Engineer: Which surface of the target does this nanobody cover? The target is a DUF2794 domain-containing protein from Alphaproteobacteria.

Target sequence: MLAQGESENVSQRAPQRGGATVFSRAELSKIFSIYGQFVAAGEWRDYAIDHLRDAAVFSVFRRASEMPLYRIEKRPKLAARQGAWVVVSMSGAILKRGHDLAQVLRVFDRKRLRLAD

Starting nanobody: EVQLVESGGGLVQAGGSLRLSCAASGFTFSSSIMGWYRQAPGKQRVVVASIFGDWLTNYSNSVKGRFTISRDNAKNTVYLQMNSLKPEDTAVYYCAKLRSFRATPTPDSVDYWGQGTQVTVSS

This is the structural model for those sequences.
């Protein structure tokens, strides 16, 4: 049985319990707005939403069997530092980080304009 | 302790309807990702539908338009309304608590399974 109060220091992955980080409906609506535009442009074909202990992660894929093109991450423990929101590229590079999801998602604005052409 | 208990399965004629229920306990239900999977004899267990919160849903192509997943957070219960049933819908149906909500579902998304309830659709 899973131990209460024990950290994940033993390298084993316990099932998520009531402490998982989740996206709100408002947050997902903003993310899906961007996602839908790239789907319409034929650039993104799949997504995943993962609720982990310390993060909620929205991954976007060119195809379901490939590595994610981008990850949009919510990390509440970083809210008082660089901000809870980060966009990460396939290579692992941080493309944008900040306190406000809408501002962080603007990293995709130039990419949207390119696809619209 | 996470517990998922399915009910509502049974024998039904083709074209008929059934409503499955899954009573959940041991976790924060209202923010959870829940799903229904099914396993036909000799086949692997596959996703039928999933729901995140009270509004974001996903369905397999084989059930889209016929099945509806819903939830009642006050009762900690997730439902599967199955209409226009076909013999190929015959399977054991499992309630699941998921870690991931995916547009293309995988079995790796499931944290906990229910015990399963049999649905048999006769022609």
């Amino acid at each position: 049985m899973l131990a209460q109060g024990e950290s994940e220091n033993v390298s084993q992955r316990a099932p998520q319990r009531g402490g998982a980080t989740v996206f709100s409906r408002a947050e997902l609506s903003k993310i899906f707005s961007i996602y839908g535009q790239f789907v319409a442009a034929g650039e993104w074909r799949d997504y995943a939403i993962d609720h982990l202990r310390d993060a909620a992660v929205f991954s976007v894929f060119r195809r379901a069997s490939e590595m994610p093109l981008y990850r949009i991450e919510k990390r509440p423990k970083l809210a008082a530092r660089q901000g809870a929101w980060v966009v990460v590229s396939m290579s692992g590079a941080i493309l944008k980080r900040g306190h406000d999801l809408a501002q962080v998602l603007r990293v995709f604005d130039r990419k949207r304009l390119r696809l619209a052409d | 302790e996470v517990q998922l208990v399915e009910s509502g399965g049974g024998l039904v004629q083709a074209g008929g309807s059934l409503r499955l229920s899954c009573a959940a306990s041991g976790f924060t239900f209202s923010s959870s990702i829940m799903g229904w999977y099914r396993q036909a004899p000799g086949k692997q267990r596959v996703v039928v539908a999933s729901i995140f919160g009270d509004w974001l849903t996903n369905y397999s192509n084989s059930v889209k338009g016929r099945f509806t997943i819903s939830r009642d957070n006050a009762k900690n219960t997730v439902y599967l309304q199955m209409n226009s049933l076909k013999p190929e819908d015959t399977a054991v149906y499992y309630c699941a608590k998921l870690r991931s909500f995916r547009a293309t579902p995988t079995p790796d998304s499931v944290d906990y399974w229910g015990q399963g309830t049999q649905v048999t659709v006769s022609s």

Analyst: It covers the edge of a strand and a neighboring helix. The binder's CDR3 forms backbone hydrogen bonds with target Tyr47, Ile49 and His51 on the strand, while CDR2 rests against target Arg25, Leu28 and Phe32 on the helix. Numbering is sequential along each chain, with no antibody scheme. All structures and effects on binding here are computed from a prediction model's assessment of the interface, and none is measured. Each mutant is compared with the parent, the best design so far.

Engineer: What does Trp55Lys/Ser100Ala do to the starting design?

Analyst: Predicted binding is reduced. In the parent, Trp55 lies against target Arg25 and Leu28, and Ser100 hydrogen-bonds to target Asp50. The mutant cannot be placed reliably. Lysine brings positive charge near an arginine and alanine lacks the hydroxyl, so either could be responsible.

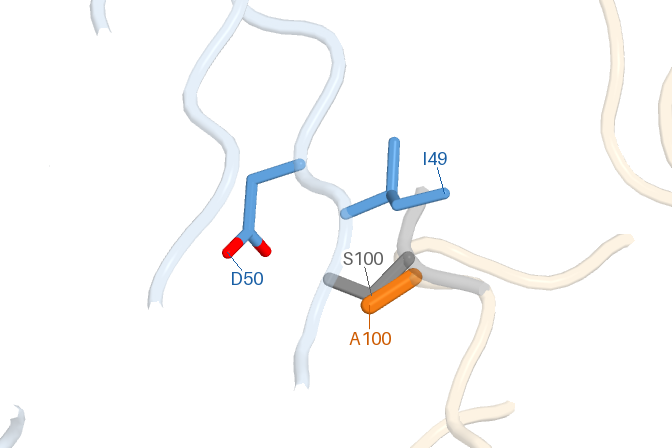
Ser100Ala beside target Ile49 and Asp50, with the old side chain gray, the new one orange and target residues blue. In every panel, a dashed line is a polar contact in that particular model; the discussion ignores those that don't recur across predictions.

Engineer: And Thr28Ser/Arg102Asp?

Analyst: It comes out behind in the prediction. Binder Thr28 has no stable contact, while Arg102 touches target Ala48. Aspartate may be unwelcome beside a strand carrying target Asp46 and Asp50, but the mutant's position is too uncertain to confirm that.

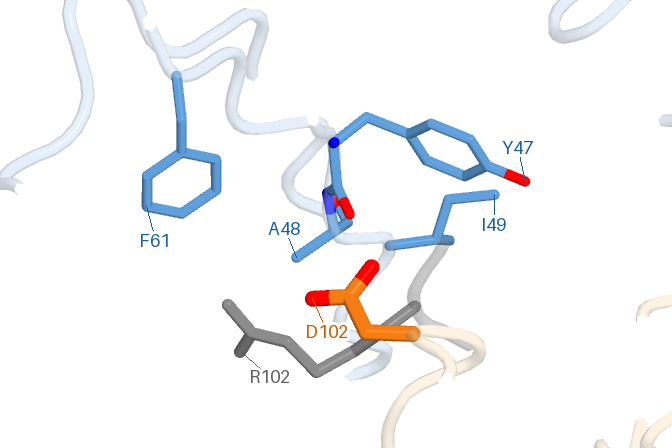
Arg102Asp, overlaid on the parent's pose, with target Tyr47, Ala48, Ile49 and Phe61.

Engineer: How does Ser100Thr/Phe101Ile fare?

Analyst: It is expected to reduce affinity. The parent's Ser100 bonds to target Asp50, and Phe101 covers target Tyr47 and Ile49. Both replacements branch close to the backbone, which might crowd the paired strands, though no dependable arrangement emerges.

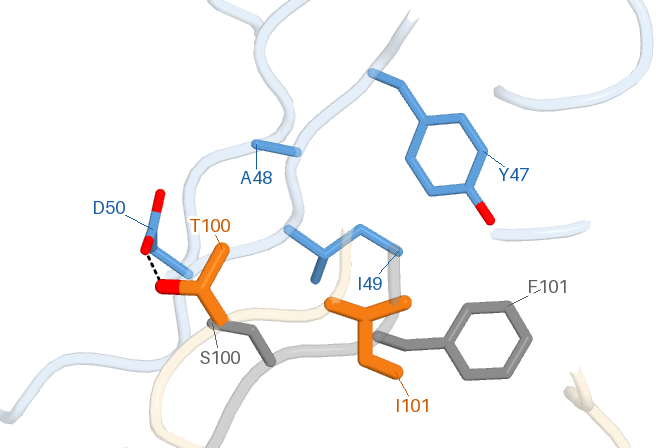
Ser100Thr/Phe101Ile along target Tyr47, Ala48, Ile49 and Asp50.

Engineer: What about Ser31Ala/Ile33Arg in CDR1?

Analyst: Predicted binding is reduced, so the starting design remains the parent. Both original residues graze target His51, and Ile33 also brushes target Ile49. A long, charged arginine may fit poorly there, but the mutant's contacts are unresolved.

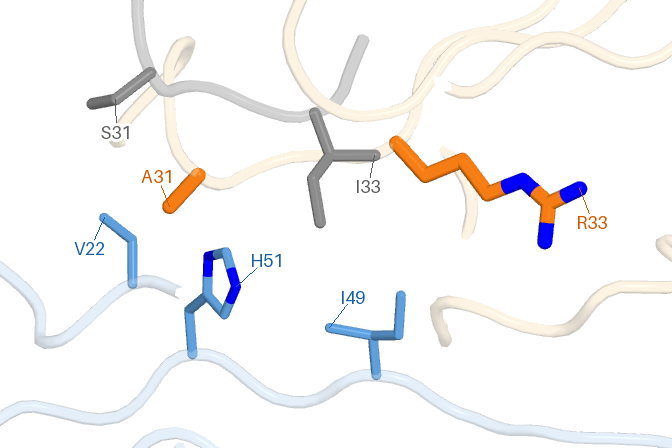
Ser31Ala/Ile33Arg near target Val22, Ile49 and His51.

Engineer: What happens with Ser31Thr/Arg99Tyr?

Analyst: Predicted binding is greatly improved, and this mutant becomes the parent. Where Ser31 only skims target His51, Thr31 settles against target Val22, plausibly through its extra methyl group. Tyr99 keeps arginine's backbone hydrogen bond with target His51, and binder Ser100 gains one to the backbone of target Ile49. The strands may fit together more snugly, but the credit belongs to the two changes jointly.

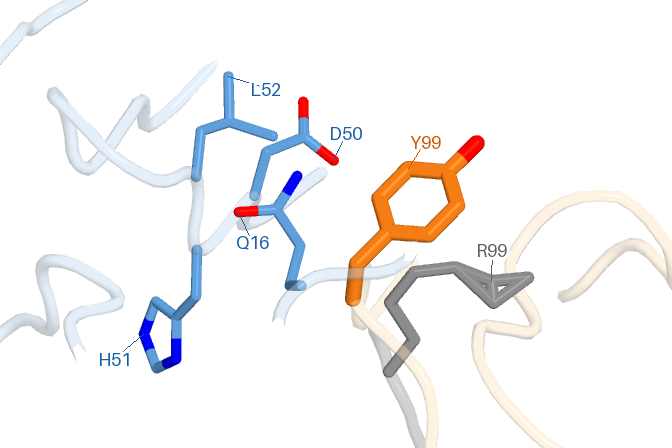
Arg99Tyr with target Gln16, Asp50, His51 and Leu52.

Engineer: On that parent, what does Phe52Arg/Arg102His do?

Analyst: It falls far behind in the prediction. Binder Phe52 sits among target Leu28, Ile49 and His51, and Arg102 meets target Ala48. The mutant has no trustworthy placement. Putting a charge into the largely hydrophobic site of Phe52 is a likely cost, although His102 may contribute.

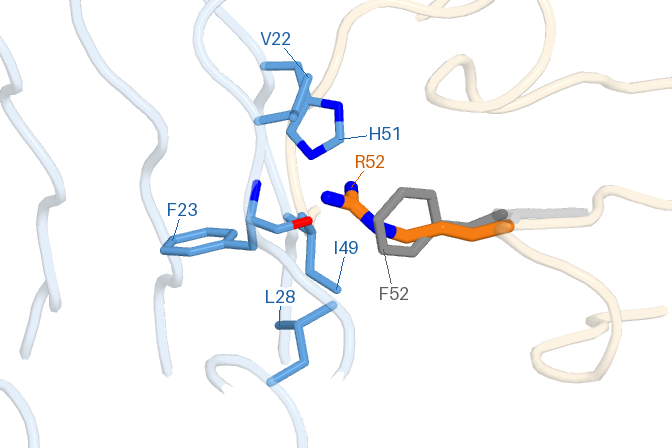
Phe52Arg, overlaid on the parent's pose, with target Val22, Phe23, Leu28, Ile49 and His51.

Engineer: And Phe52Leu?

Analyst: This change is expected to enhance affinity, and it is carried forward. Leu52 touches the same target residues, Leu28, Ile49 and His51, but the binder shifts. Its Tyr99 now reaches target Arg13, while Ser100 gives up the bond to target Ile49. A smaller, still hydrophobic side chain may let the whole binder seat better.

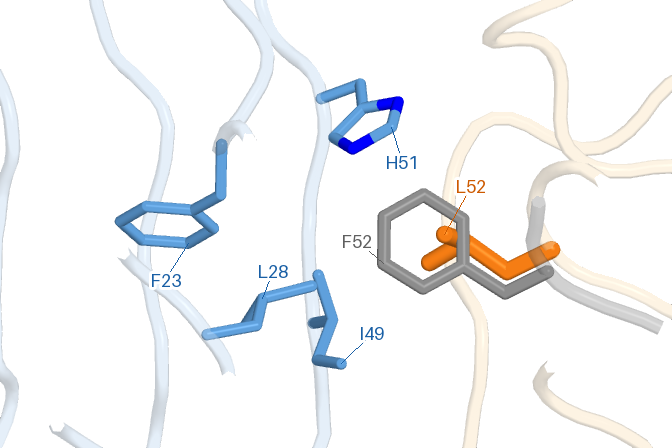
Phe52Leu among target Phe23, Leu28, Ile49 and His51.

Engineer: What does Thr104Ile do?

Analyst: It reduces predicted binding. Thr104 hydrogen-bonds to target Asp46 through both backbone and side chain, and leans on target Ala64. With isoleucine, the binder moves and this position has no lasting contact. Both residues are branched, so the missing hydroxyl is the likely cause.

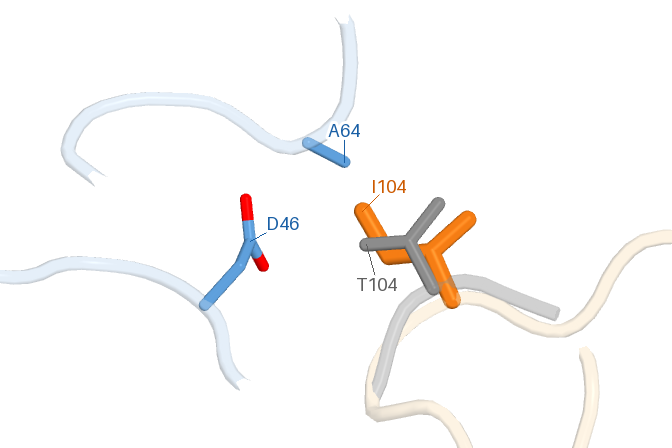
Thr104Ile beside target Asp46 and Ala64.

Engineer: How about Leu52Arg?

Analyst: Predicted binding is sharply reduced. Arg52 hydrogen-bonds to target His51 and the backbone of target Phe23, but loses leucine's contacts with target Leu28 and Ile49. The binder shifts, and its Tyr99 leaves target Arg13. The new polar bonds apparently cannot repay the lost hydrophobic contact and the cost of drawing a charge out of water.

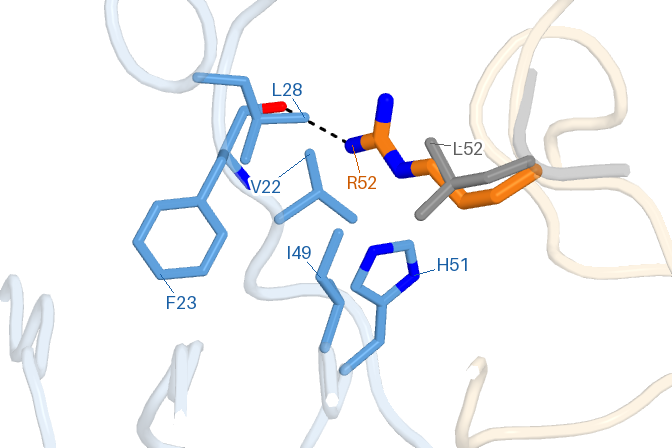
Leu52Arg with target Val22, Phe23, Leu28, Ile49 and His51.

Engineer: And Gly26Tyr?

Analyst: Predicted binding is essentially unchanged, and the parent keeps glycine. Neither residue holds a contact with the target from this CDR1 position, so the added ring seems to have nothing to engage.

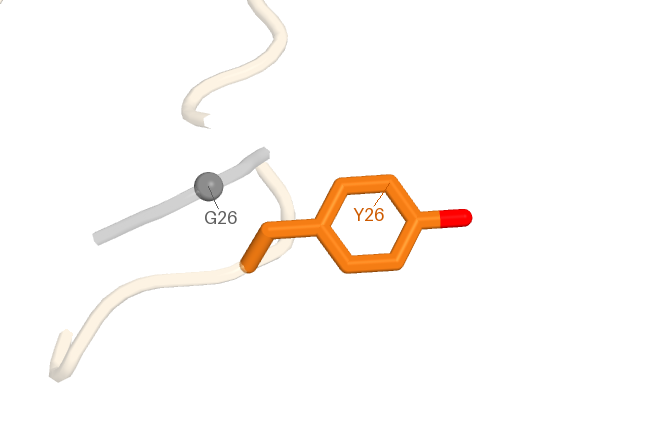
Gly26Tyr, with no target residue close enough to be drawn.

Engineer: Where does Arg102Tyr/Tyr112Leu land?

Analyst: Behind the parent in the prediction. Tyr102 still touches target Ala48, but Leu112 loses tyrosine's faint contacts with target Ala14, Pro15 and Gln16. The binder also repositions, and its Ile33 comes away from target His51. These losses may add up, though neither change can be singled out.

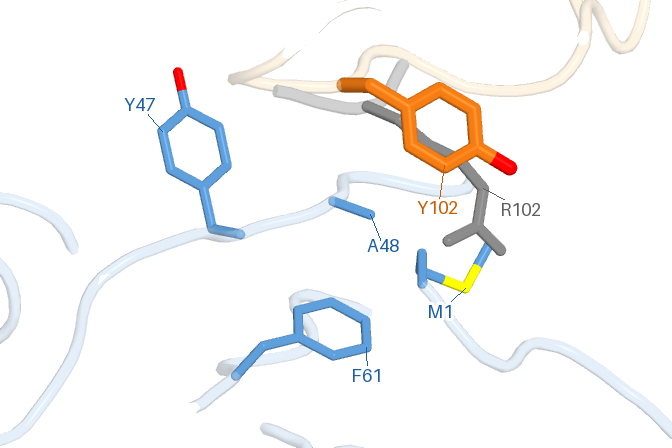
Arg102Tyr near target Met1, Tyr47, Ala48 and Phe61.

Engineer: What about Phe101Leu?

Analyst: That is expected to reduce affinity. Leu101 retains the backbone bond with target Ile49 and the contact with target Tyr47, but its side chain no longer covers Ile49, and the binder shifts. A broad aromatic ring probably spans the two residues better.

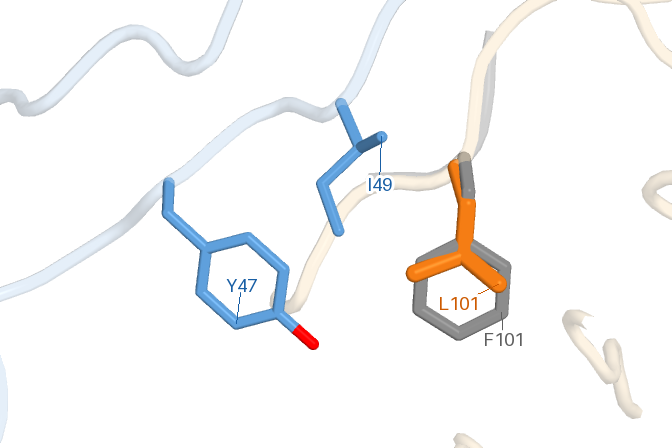
Phe101Leu with target Tyr47 and Ile49.

Engineer: What is the effect of Arg102Ser?

Analyst: It comes out about level in the prediction and is not kept. Serine touches target Ala48 as arginine does, suggesting that the long, charged side chain is dispensable. Yet the binder moves, Tyr99 loses target Arg13, and Ala103 loses both its backbone bond and its packing with target Tyr47. The contacts do not explain why this costs so little.

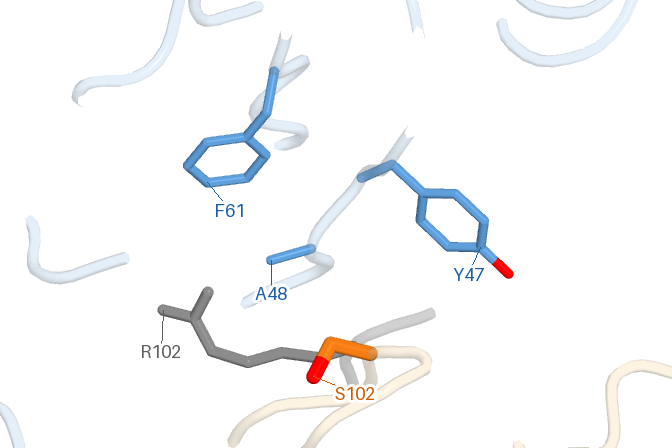
Arg102Ser near target Tyr47, Ala48 and Phe61.

Engineer: And Thr31Asp/Leu52Tyr?

Analyst: Predicted binding is reduced. Asp31 stays against target Val22. Tyr52 keeps target Leu28, Ile49 and His51 in a shifted pose, adding hydrogen bonds to His51 and the backbone of target Phe23. Contacts alone do not account for the decline. A charge beside valine, or renewed bulk at binder position 52, could be the cost.

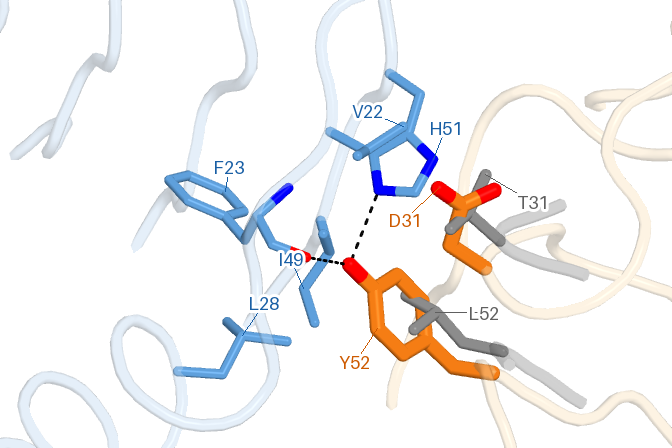
Thr31Asp/Leu52Tyr with target Val22, Phe23, Leu28, Ile49 and His51.

Engineer: How does Tyr99Arg/Phe101Lys compare?

Analyst: A large loss of affinity is expected. In the parent, Tyr99 rests on target Arg13, Phe101 covers target Tyr47 and Ile49, and both pair with the strand's backbone. The mutant finds no reliable orientation. Replacing both rings with positive side chains plausibly sacrifices packing and adds repulsion from Arg13.

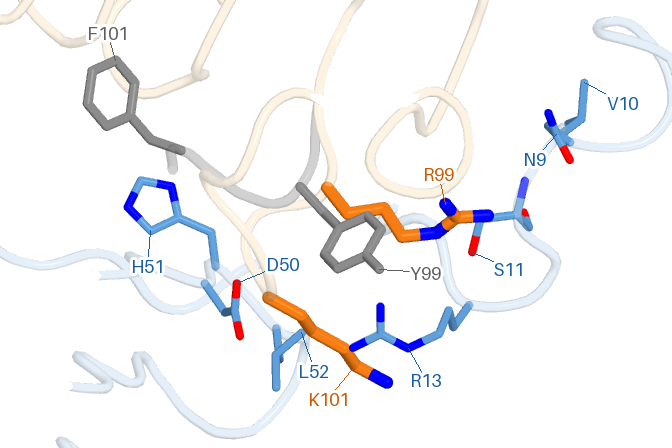
Tyr99Arg/Phe101Lys, overlaid on the parent's pose, with target residues including Arg13, Asp50, His51 and Leu52.

Engineer: What does Trp55Asp/Tyr99His give?

Analyst: It trails the parent in the prediction. Asp55 loses tryptophan's contact with target Arg25, forming no stable pair despite the opposite charge. His99 keeps the backbone bond with target His51 but loses target Arg13, and the binder shifts. Large rings may serve both sites better, but the two effects cannot be separated.

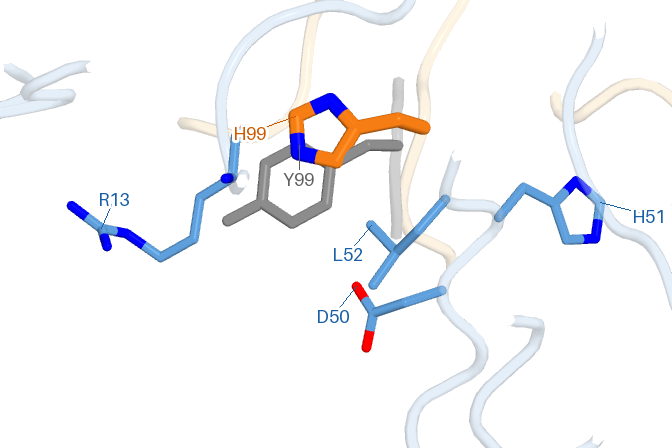
Tyr99His with target Arg13, Asp50, His51 and Leu52.

Engineer: And Tyr99Thr alone?

Analyst: Predicted binding is reduced. The binder moves, and Thr99 only brushes target Ile49, Asp50 and His51, without tyrosine's Arg13 contact or backbone bond to His51. This single change suggests that the tyrosine side chain helps hold its own backbone in place against the strand.

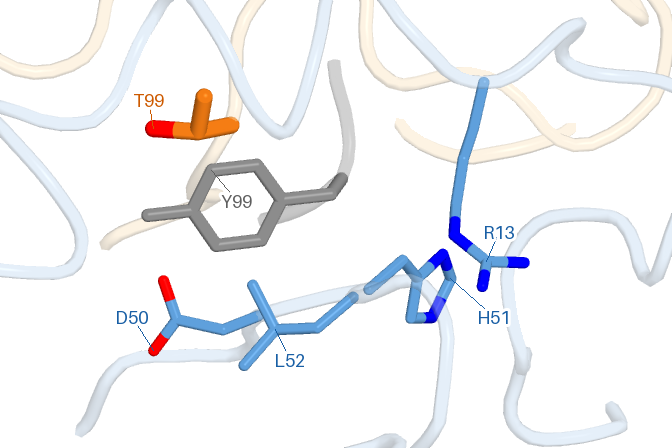
Tyr99Thr with target Arg13, Asp50, His51 and Leu52.

Engineer: What about Phe101Tyr?

Analyst: It leaves predicted binding about the same, so phenylalanine stays. Tyr101 preserves the packing against target Tyr47 and Ile49 and the backbone bond with Ile49. The ring seems to do the work, with the hydroxyl simply tolerated.

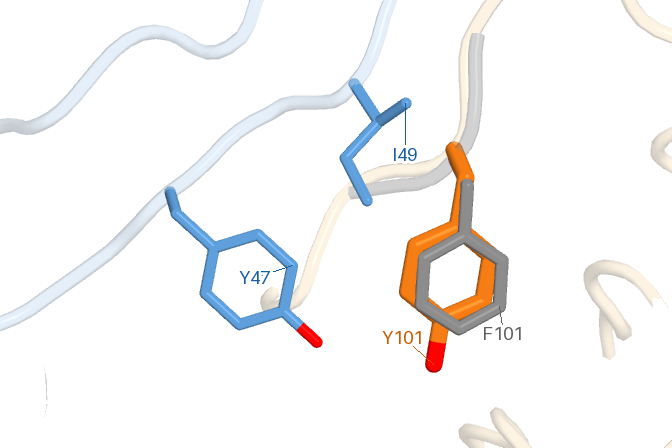
Phe101Tyr with target Tyr47 and Ile49.

Engineer: Which design ranks highest overall?

Analyst: The one carrying Ser31Thr/Phe52Leu/Arg99Tyr. It comes out far ahead of the start in the prediction, with a confidently modelled interface.

Its sequence: EVQLVESGGGLVQAGGSLRLSCAASGFTFSTSIMGWYRQAPGKQRVVVASILGDWLTNYSNSVKGRFTISRDNAKNTVYLQMNSLKPEDTAVYYCAKLYSFRATPTPDSVDYWGQGTQVTVSS

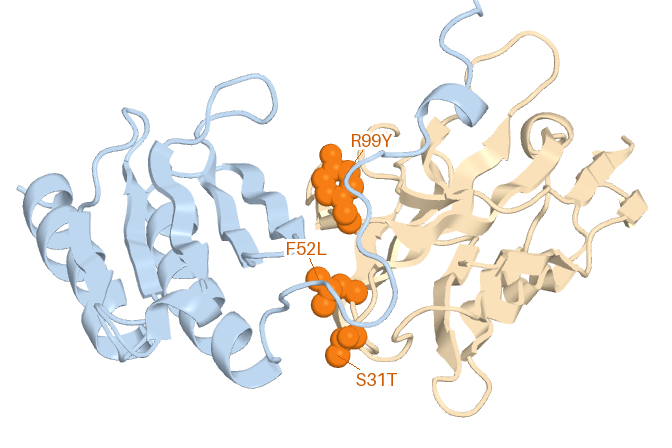
The whole final complex, with the target pale blue, the binder pale orange and side chains that differ from the start as orange spheres.

Engineer: So what does this target want from a binder?

Analyst: The predictions favor a CDR3 that pairs with the target strand through the backbone of binder positions 99, 101 and 103. They prefer tyrosine at 99 and an aromatic ring, phenylalanine or tyrosine, at 101. Small hydroxyl side chains meet the strand's acids: Thr104 at target Asp46 and, with less direct support, Ser100 at target Asp50.

Beside the strand, leucine is the best of the residues tried at binder position 52, against target Leu28, Ile49 and His51. The favored design also sets Thr31 on target Val22 and Trp55 on target Arg25, though neither is varied alone. Binder Asp54 forms a salt bridge with that arginine and Leu56 meets target Phe32, both untested.

The predictions argue against arginine at binder position 52, smaller nonaromatic residues at 99 or 101, and losing the hydroxyl at 104. Tyrosine at 26 and serine at 102 make little difference. Above all, they favor preserving hydrophobic fit beside the paired strand over trading it for extra hydrogen bonds.